# Reading a binding site on ThiS, one change at a time

Begin with a phenylalanine. Near its C-terminal end, the sulfur carrier protein ThiS from Alphaproteobacteria, which carries sulfur for making thiamin, holds a large aromatic side chain in a strand. What should an antibody place against it, and against the mixed surface around it?

Target, ThiS: MIIYLNGEERQVPAGTSLPELIGQLELDPRGVAVERNREIVMKSHWDQTILAEGDQLELVQFVGGG

Starting antibody, heavy chain (HC) variable domain then light chain (LC) variable domain: VH: QVQLVQSGAEVKKPGSSVKVSCKASGGSIIDFVSSWVRQAPGQGLEWMGWIFPKFGITNYAQKFQGRVIITADESSNTAYMELNSLKSEDTAVYYCAKVGMERTPLGVITVTGAFDIWGQGTMVTVSS VL: DIVLTQTPLSLPVSLGDQASISCRSSQSLLLSDGNNYLHWYLQKPGQSPKLLIYKASNRASGVPDRFSGSGSGTDFTLKISRVEAEDLGVYFCSQTVSASRVTFGAGTKLELK

Folding the sequences together gives this model.
């Protein structure tokens, strides 16, 4: 399925979760902030977040893990 | 290119508060990290805190925790720094600055930590 | 917190001289991404600081190539190959290894003899 990561198309498997995407991007989850479809995704909700076709994601990595 | 324009100089009495504004143009204030730094006359630079409005995140230097409030208003495209319970040692030029960002090859945006654009500064004088 | 020690505090030069400014950190500024989070700024008299070098060695946009940064871990150097009058002012190093604890060096004043 197609998602948009910081404005660019990305192909991911259907049913990809947000933690799985963060792992595929090799990010330190402690320093990551996520907005999905113009709504903040709190870290406590990441495990419940399954990506959908056409999702608009903004991922920002802070230096030093926050 | 983003530009930052700050409010004018202020003269304050001890015990009062000041709220300095930092208006962005050439970009939206919610899309970047705004940092605040002060400089007492003839002294070095002292970091106060920052805000990333898109994510609702603020951080304050420990020295200013409890006295500083950093906010942003999307509709006016303006960030604010409020410093309470002013003392004579708070006399300084106050700067806002944008923190730099880079896109990695994997498409992630990282915050570099460097202050790449600065406002012109706001002199705040605290005297009786 | 991380202390940055700049030397010298004052650096008298003649125009055309080579200049070298040191910034030493009480802790390593090298993070696991392979980058050193040490930045250099110039503040000319009566002006706001301007970014010169970020992440130890990267020149900011519009900065002449006579400015170069080097170093890793705890020891960093800013070099100016040929000092020009517009280069006079106070140079600050800064570290951002933690997003919540930014610190600055005390500054090095580059001034004419």
């Amino acid at each position: 399925m197609i998602i948009y990561l910081n404005g660019e198309e990305r192909q991911v498997p259907a049913g990809t979760s947000l933690p799985e995407l963060i792992g595929q991007l090799e990010l330190d989850p402690r320093g990551v902030a996520v907005e999905r479809n113009r709504e903040i995704v709190m870290k406590s909700h990441w495990d419940q977040t399954i990506l959908a076709e056409g999702d608009q994601l903004e991922l920002v990595q802070f230096v030093g893990g926050g | 290119q983003v530009q930052l324009v700050q409010s004018g100089a202020e003269v304050k009495k001890p015990g009062s508060s000041v709220k300095v504004s930092c208006k962005a143009s050439g970009g939206s204030i919610i899309d970047f990290v705004s940092s605040w730094v002060r400089q007492a006359p003839g002294q070095g630079l002292e970091w106060m805190g920052w805000i990333f409005p898109k994510f609702g995140i603020t951080n304050y230097a420990q020295k200013f925790q409890g006295r500083v409030i950093i906010t942003a208003d999307e509709s006016s495209n303006t960030a604010y720094m409020e410093l309470n319970s002013l003392k004579s040692e708070d006399t300084a030029v106050y700067y806002c600055a944008k923190v730099g960002m880079e896109r990695t090859p994997l498409g992630v945006i990282t915050v570099t930590g460097a202050f790449d654009i600065w406002g012109q500064g706001t002199m705040v004088t605290v005297s009786s | 917190d991380i202390v940055l020690t700049q030397t010298p505090l004052s650096l008298p030069v003649s125009l055309g001289d080579q200049a070298s400014i040191s910034c030493r950190s009480s802790q390593s500024l090298l993070l696991s991404d392979g980058n050193n989070y040490l930045h250099w700024y110039l503040q000319k008299p009566g002006q706001s600081p301007k970014l010169l070098i970020y992440k130890a060695s990267n020149r900011a946009s519009g900065v002449p190539d006579r400015f170069s940064g080097s170093g890793s871990g705890t020891d960093f150097t800013l070099k100016i190959s040929r000092v020009e009058a517009e280069d006079l002012g106070v140079y600050f190093c800064s570290q951002t290894v933690s997003a919540s604890r930014v610190t600055f060096g005390a500054g090095t004043k580059l001034e004419l003899k």

Residues are numbered sequentially along each chain. Nothing here was tested at the bench: the structures, the contacts and every effect on binding are a model's predictions.

The phenylalanine is ThiS F62. In the starting model, HC W50, F52 and I57 from CDR-H2 and HC V111 from CDR-H3 all pack against it. Around it lie three other kinds of surface. ThiS A33, V34 and I40 are greasy and meet HC F55. ThiS E35 and E8 are acidic and sit by HC K54 and HC R103. The strand at ThiS Q61 pairs backbone to backbone with HC I109 and V111. Further out, ThiS L25 and L27 meet HC L106 and V108, while ThiS V63 meets LC L31 and Y37.

Each variant below changes the current lead, and only a variant predicted to improve on it replaces it.

## HC F52V

HC F52 in CDR-H2 packs on ThiS V60 and F62. What happens if this broad aromatic ring becomes a small, branched valine, still greasy but much shorter?

Result: the variant is expected to be a weaker binder, and the current lead stays. The model offers no placement of V52 that can be trusted, so its new contacts can't be read. The likely reason is size: valine has less surface to lay against V60 and F62.

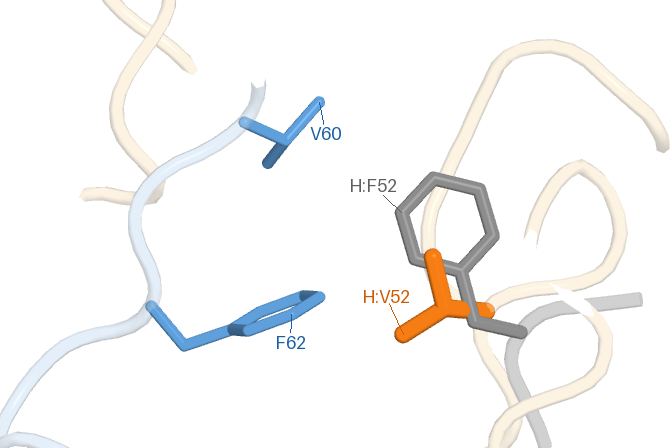
HC F52V with ThiS V60 and F62; the old side chain is gray, the new one orange and the target residues blue. The close-ups each come from a single predicted structure, whose polar contacts are dashed; some don't hold up in repeat predictions, and the text doesn't count them.

## HC I57P + HC I109D

HC I57 in CDR-H2 packs on ThiS F62. HC I109 in CDR-H3 packs on ThiS N6, and its backbone hydrogen-bonds with that of Q61. Can the first become proline while the second becomes a negatively charged aspartate?

Result: predicted affinity is lower, and neither change is kept. Neither new residue is placed reliably. Aspartate probably suits position 109 poorly because it puts a charge where a greasy side chain was, but the two changes came together and their shares can't be separated.

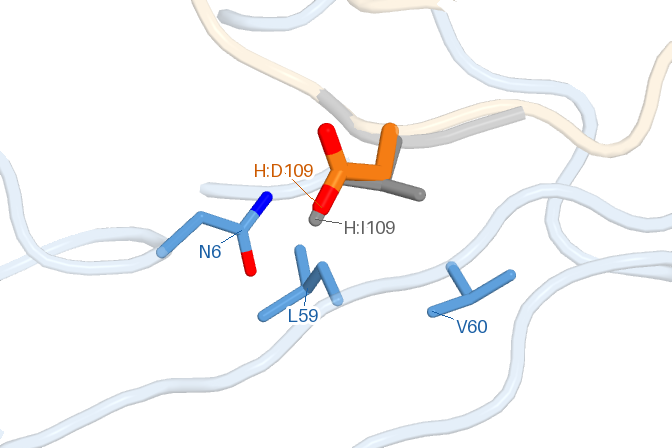
HC I109D with ThiS N6, L59 and V60.

## LC S98A

LC S98 in CDR-L3 makes no lasting contact with ThiS. If it loses its hydroxyl and becomes alanine, does anything change?

Result: the variant is predicted to bind about as well as the current lead, which stays in place. A98 makes only a faint contact with ThiS G64. A tiny side chain meeting a glycine offers little surface on either side, which probably explains the flat outcome.

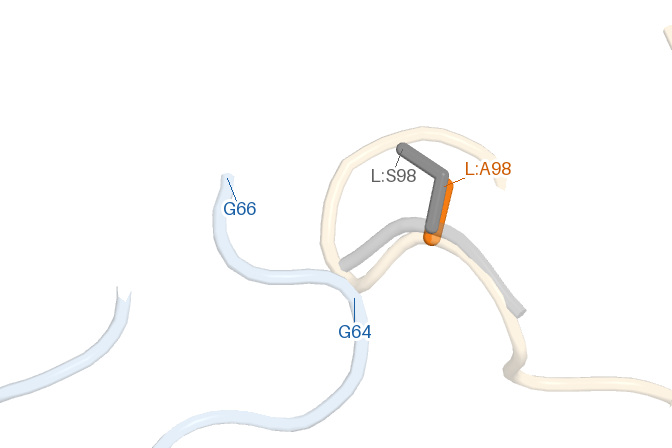
LC S98A with ThiS G64 and G66.

## HC W50L + LC Y37I

Now two aromatic residues give way to aliphatic ones. HC W50 in CDR-H2 packs on ThiS F62, and LC Y37 in CDR-L1 packs on ThiS V63. Does the site need those rings?

Result: no clear change in affinity is predicted, so the current lead remains. L50 loses its steady contact with the target, while I37 still packs on V63. Elsewhere, HC V33 now packs on F62 and HC K54 forms a salt bridge with ThiS E58, though HC F55 lets go of I40. The new contacts may offset the lost ones.

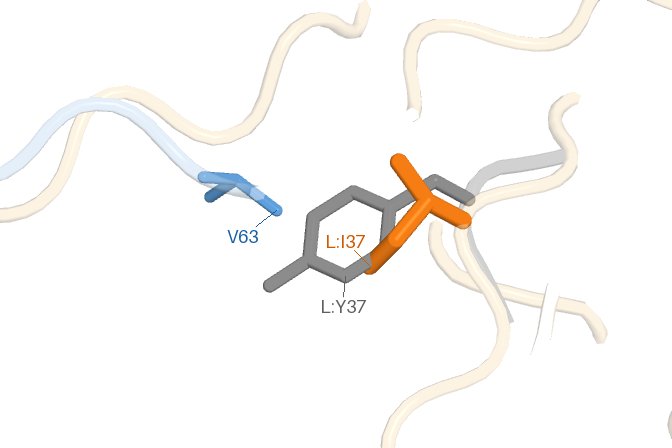
LC Y37I with ThiS V63.

## LC S98F

Return to LC S98, which has no steady partner on ThiS. Alanine was a small step; what if the position receives a full aromatic ring?

Result: the complex is predicted to be neither stabilized nor destabilized, and the change is dropped. F98 finds no steady contact either. Size alone seems to bring little here, presumably because the ring has no settled surface to rest on.

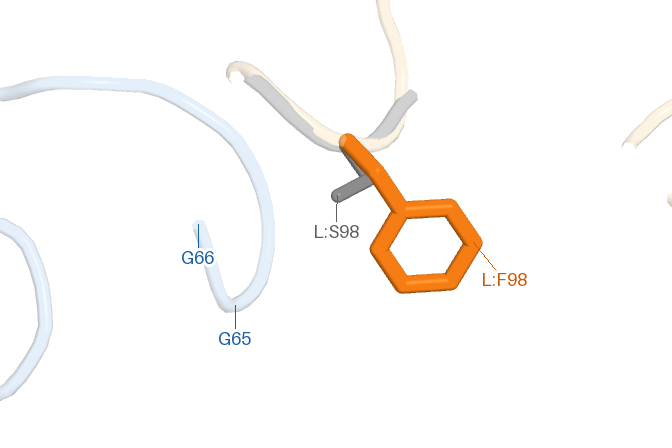
LC S98F with ThiS G65 and G66.

## HC L106W + LC T96I

HC L106 in CDR-H3 packs on ThiS L25, a helix residue. LC T96 in CDR-L3 has no steady contact. Would a larger ring at the first position and a greasier side chain at the second hold the target better?

Result: predicted affinity is essentially level, and the current lead stands. W106 still packs on L25, and I96 only grazes ThiS V63. HC T110 loses its packing on Q61. The extra bulk adds no new partner at position 106, which may be why it brings no gain.

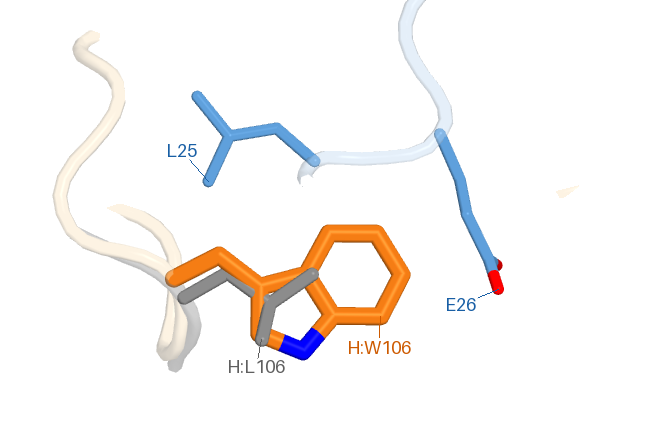
HC L106W with ThiS L25 and E26.

## LC L31I

LC L31 in CDR-L1 packs on ThiS V63. Isoleucine has the same number of carbons, but branches closer to the backbone. Does that shift in shape matter?

Result: the variant is expected to bind about equally well, and it is not carried forward. I31 touches V63 only lightly. Meanwhile HC K54 gains a salt bridge with ThiS E58, and HC L106 packs on E26. The contacts don't say why these gains fail to show in the outcome.

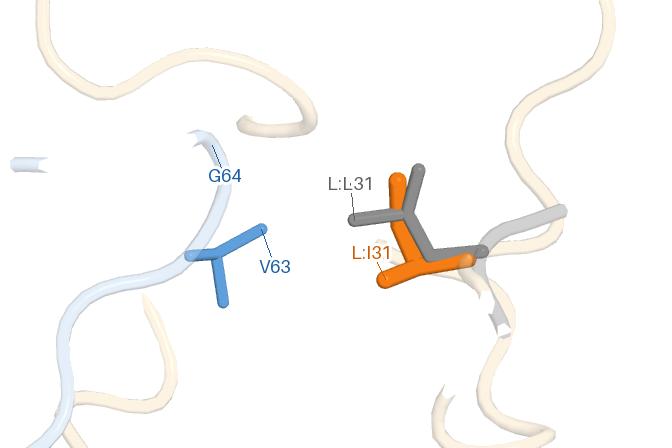
LC L31I with ThiS V63 and G64.

## HC K54I + HC L106D

HC K54 in CDR-H2 lies against ThiS E35, positive beside negative. HC L106 packs on ThiS L25, greasy against greasy. What if the lysine loses its charge and the leucine gains one?

Result: this pair is predicted to weaken binding, and the current lead is unchanged. Neither new side chain has a reliable placement. Both changes plausibly spoil a match, one of charge and one of greasy surface, but the variant can't say which costs more.

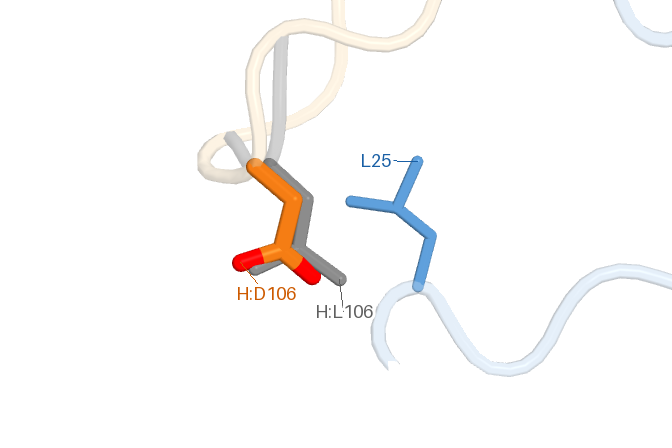
HC L106D with ThiS L25.

## HC L106V + HC I109L

Here both CDR-H3 positions stay greasy. HC L106 packs on ThiS L25; HC I109 packs on N6 and pairs with the backbone of Q61. Can each accept a close relative?

Result: predicted affinity hardly moves, and the current lead holds. V106 keeps L25. L109 keeps N6 and Q61 and adds a backbone hydrogen bond with ThiS L59, while HC G107 loses its own to N6. Keeping the greasy character at both positions probably explains the tolerance.

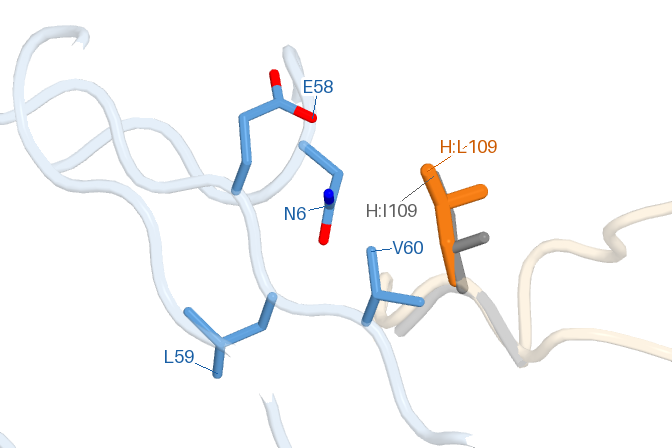
HC I109L with ThiS N6, E58, L59 and V60.

## HC I109N + HC V111Y

HC I109 touches ThiS N6 and pairs with Q61. Two residues on, HC V111 also pairs with Q61 and packs on F62. What if the first becomes polar asparagine and the second a bulky tyrosine?

Result: the two changes are predicted to destabilize the complex, and they are discarded. No trustworthy placement emerges for either residue. Asparagine's polarity and tyrosine's size are both plausible causes, and nothing here separates them.

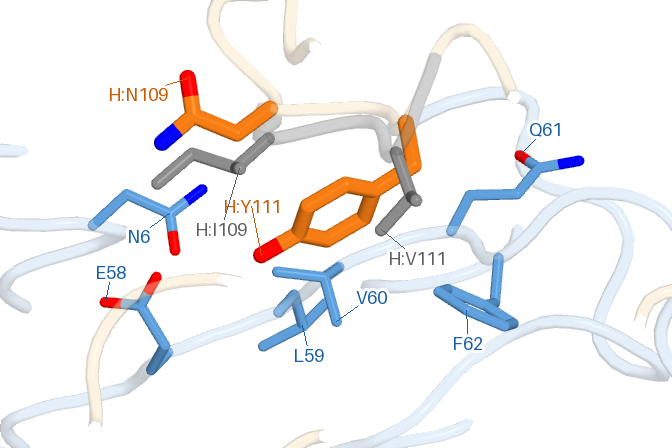
HC V111Y and HC I109N with ThiS N6, E58, L59, V60, Q61 and F62.

## HC G56E + LC T96S

HC G56 in CDR-H2 has no side chain to offer, and LC T96 in CDR-L3 makes no steady contact. Suppose the glycine becomes glutamate and the threonine becomes the slightly smaller serine. Is a negative charge welcome beside a target that already carries several?

Result: this variant is expected to be a stronger binder, and both changes are carried forward. E56 packs on ThiS I40, taking over a contact that HC F55 gives up, and S96 lightly touches V63. HC K54 also bridges to E58. That bridge appeared in earlier variants without any predicted gain, so it is unlikely to be the whole story. The new reach to I40 may help, though the two changes aren't separated.

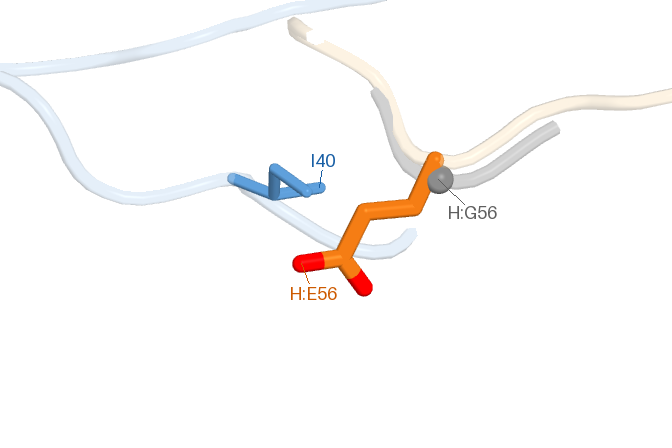
HC G56E with ThiS I40.

## HC V33L + LC Y37D

In the new lead, HC V33 in CDR-H1 just reaches ThiS F62, and LC Y37 packs on V63. Does a longer greasy side chain at the first position make up for an acidic one at the second?

Result: predicted affinity is lower, and the lead keeps V33 and Y37. L33 does pack on F62, but D37 only skims V63. A charged group is a poor partner for valine, which may explain the loss, since isoleucine at position 37 kept that packing in its own pairing.

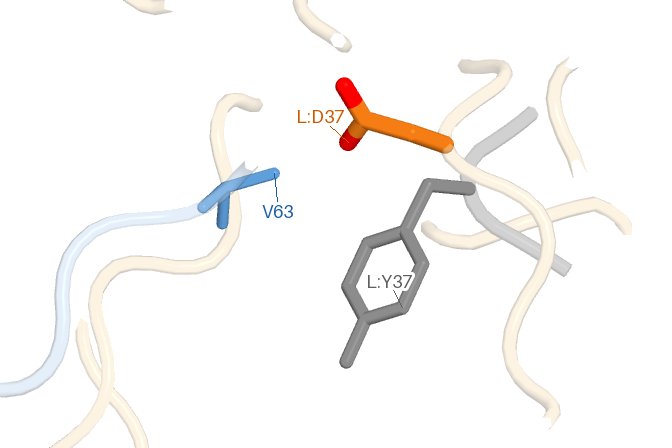
LC Y37D with ThiS V63.

## HC L106N + HC G113M

HC L106 now packs on ThiS L25 and E26, and its backbone hydrogen-bonds to R10. HC G113, also in CDR-H3, has no steady contact. What do a polar, uncharged asparagine and a long, flexible methionine do in their places?

Result: the pair is predicted to strengthen binding and becomes part of the current lead. N106 still packs on L25, and its side chain now hydrogen-bonds to that residue's backbone. M113 barely meets V63. The new hydrogen bond is a reasonable explanation, but methionine's share remains unknown.

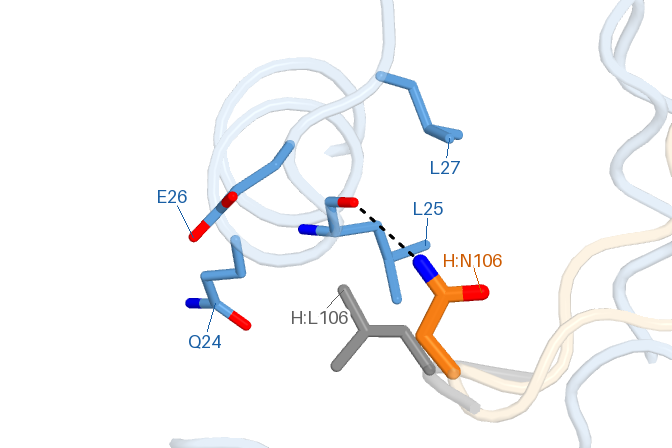
HC L106N with ThiS Q24, L25, E26 and L27.

## HC T110I

HC T110 in CDR-H3 has only light contact with ThiS Q61 and V63. This time one change stands alone: what if threonine's hydroxyl gives way to a larger, fully greasy side chain?

Result: the single change is predicted to stabilize the complex, and I110 is carried forward. It packs properly on Q61, and its neighbor HC V111 now packs on V60 as well. Greater greasy surface is the likely reason.

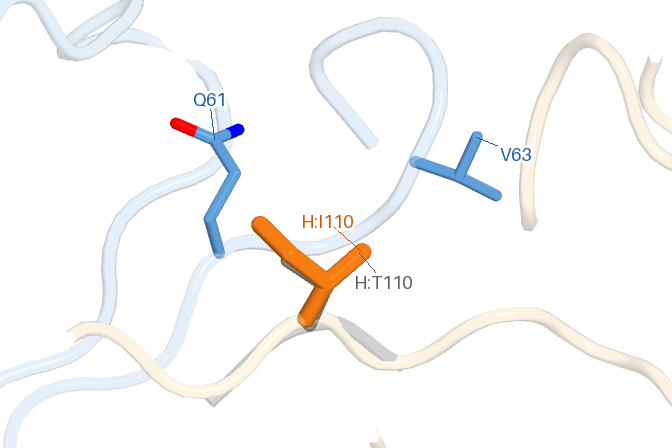
HC T110I with ThiS Q61 and V63.

## HC F52M + HC I57L

HC F52 packs on ThiS V60 and F62, and HC I57 packs on F62. Valine has already been tried at 52. Does methionine, longer and unbranched, do better, with leucine at 57?

Result: affinity is predicted to stay about where it is, so the lead is not replaced. M52 and L57 keep all the packing of the residues they replace. HC V33 gains F62, while HC K54 loses its bridge to E58. Methionine's length probably lets it cover what valine could not.

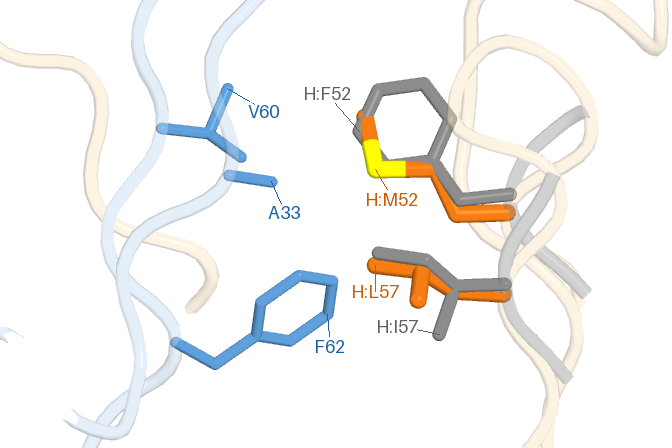
HC F52M and HC I57L with ThiS A33, V60 and F62.

## HC S34T + HC V111A

HC S34 in CDR-H1 touches nothing steadily. HC V111 packs on ThiS V60 and F62 and shares backbone hydrogen bonds with Q61 and V63. What if serine gains a methyl group and valine shrinks to alanine?

Result: the variant is expected to bind more weakly, and the lead is retained. T34 still has no steady contact. A111 keeps F62 and the bond with Q61 but loses V60 and V63. Contacts gained by HC V33, HC M101 and LC V97 don't rescue it. Alanine's smaller surface is the likelier cause, though the changes came together.

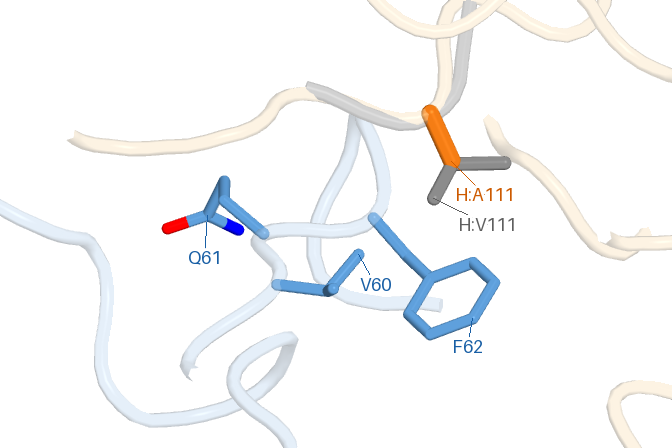
HC V111A with ThiS V60, Q61 and F62.

## HC F55M + HC I110S

HC F55 in CDR-H2 packs on ThiS A33, V34, E35, E58 and V60, and HC I110 packs on Q61. Can methionine replace that ring while a small polar serine replaces the isoleucine?

Result: predicted affinity is roughly unchanged, and the lead keeps both original residues. M55 holds everything except V60, perhaps because it is also long and greasy. S110 only brushes Q61. Several neighbors lose contacts too, including the K54 bridge to E58, and the contacts don't explain why the prediction stays level.

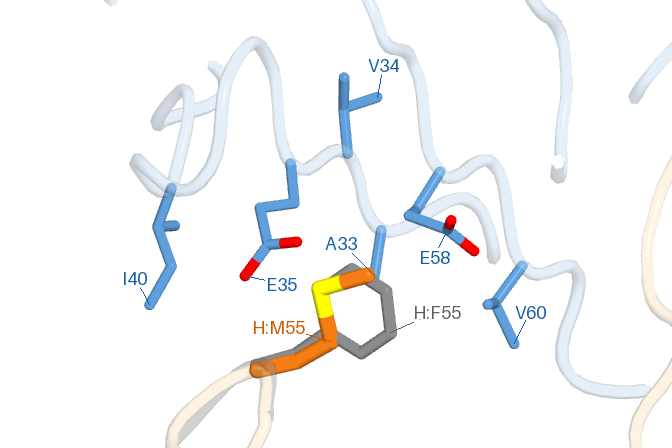
HC F55M with ThiS A33, V34, E35, I40, E58 and V60.

## The design that remains

The overall best design carries HC G56E, L106N, T110I and G113M with LC T96S. It is predicted to be a far stronger binder than the starting antibody, though its modelled interface earns only moderate confidence.

Final antibody, HC then LC: VH: QVQLVQSGAEVKKPGSSVKVSCKASGGSIIDFVSSWVRQAPGQGLEWMGWIFPKFEITNYAQKFQGRVIITADESSNTAYMELNSLKSEDTAVYYCAKVGMERTPNGVIIVTMAFDIWGQGTMVTVSS VL: DIVLTQTPLSLPVSLGDQASISCRSSQSLLLSDGNNYLHWYLQKPGQSPKLLIYKASNRASGVPDRFSGSGSGTDFTLKISRVEAEDLGVYFCSQSVSASRVTFGAGTKLELK

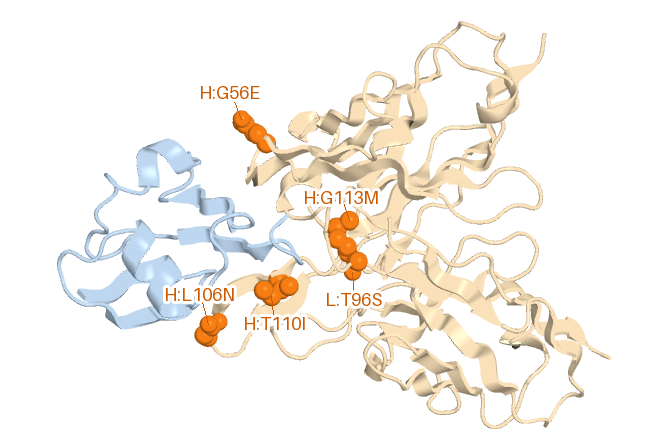
The whole final complex, with ThiS in pale blue, the antibody in pale orange, and the side chains that differ from the start as orange spheres.

## What this target wants from a binder

The predictions favor a greasy CDR-H2 against ThiS V60 and F62. Position 52 wants length as well: phenylalanine and methionine hold, while valine does not. Position 55 accepts phenylalanine or methionine, and 57 accepts isoleucine or leucine. Tryptophan at 50 packs on F62, yet leucine is tolerated in a pair.

Beside that patch, the acidic residues E35, E58 and E8 suit positive partners. HC K54 and R103 supply them, although R103 was never varied and the K54 bridge to E58 doesn't track the outcomes. Glutamate at 56 can still fit by reaching I40.

In CDR-H3, position 109 favors isoleucine or leucine over aspartate or asparagine. Position 111 favors valine over alanine or tyrosine, with the doubt that paired changes leave. Isoleucine at 110 helps on its own, but serine there, paired with F55M, shows no clear loss. Position 106 tolerates several greasy residues and looks best as asparagine, beside the backbone of L25.

The light chain plays a smaller part around V63, where Y37 is better left greasy or aromatic than made acidic. Above all, the predictions advise against shortening the side chain at 52, and against placing an acid at HC 106, HC 109 or LC 37, where the target offers greasy or uncharged partners.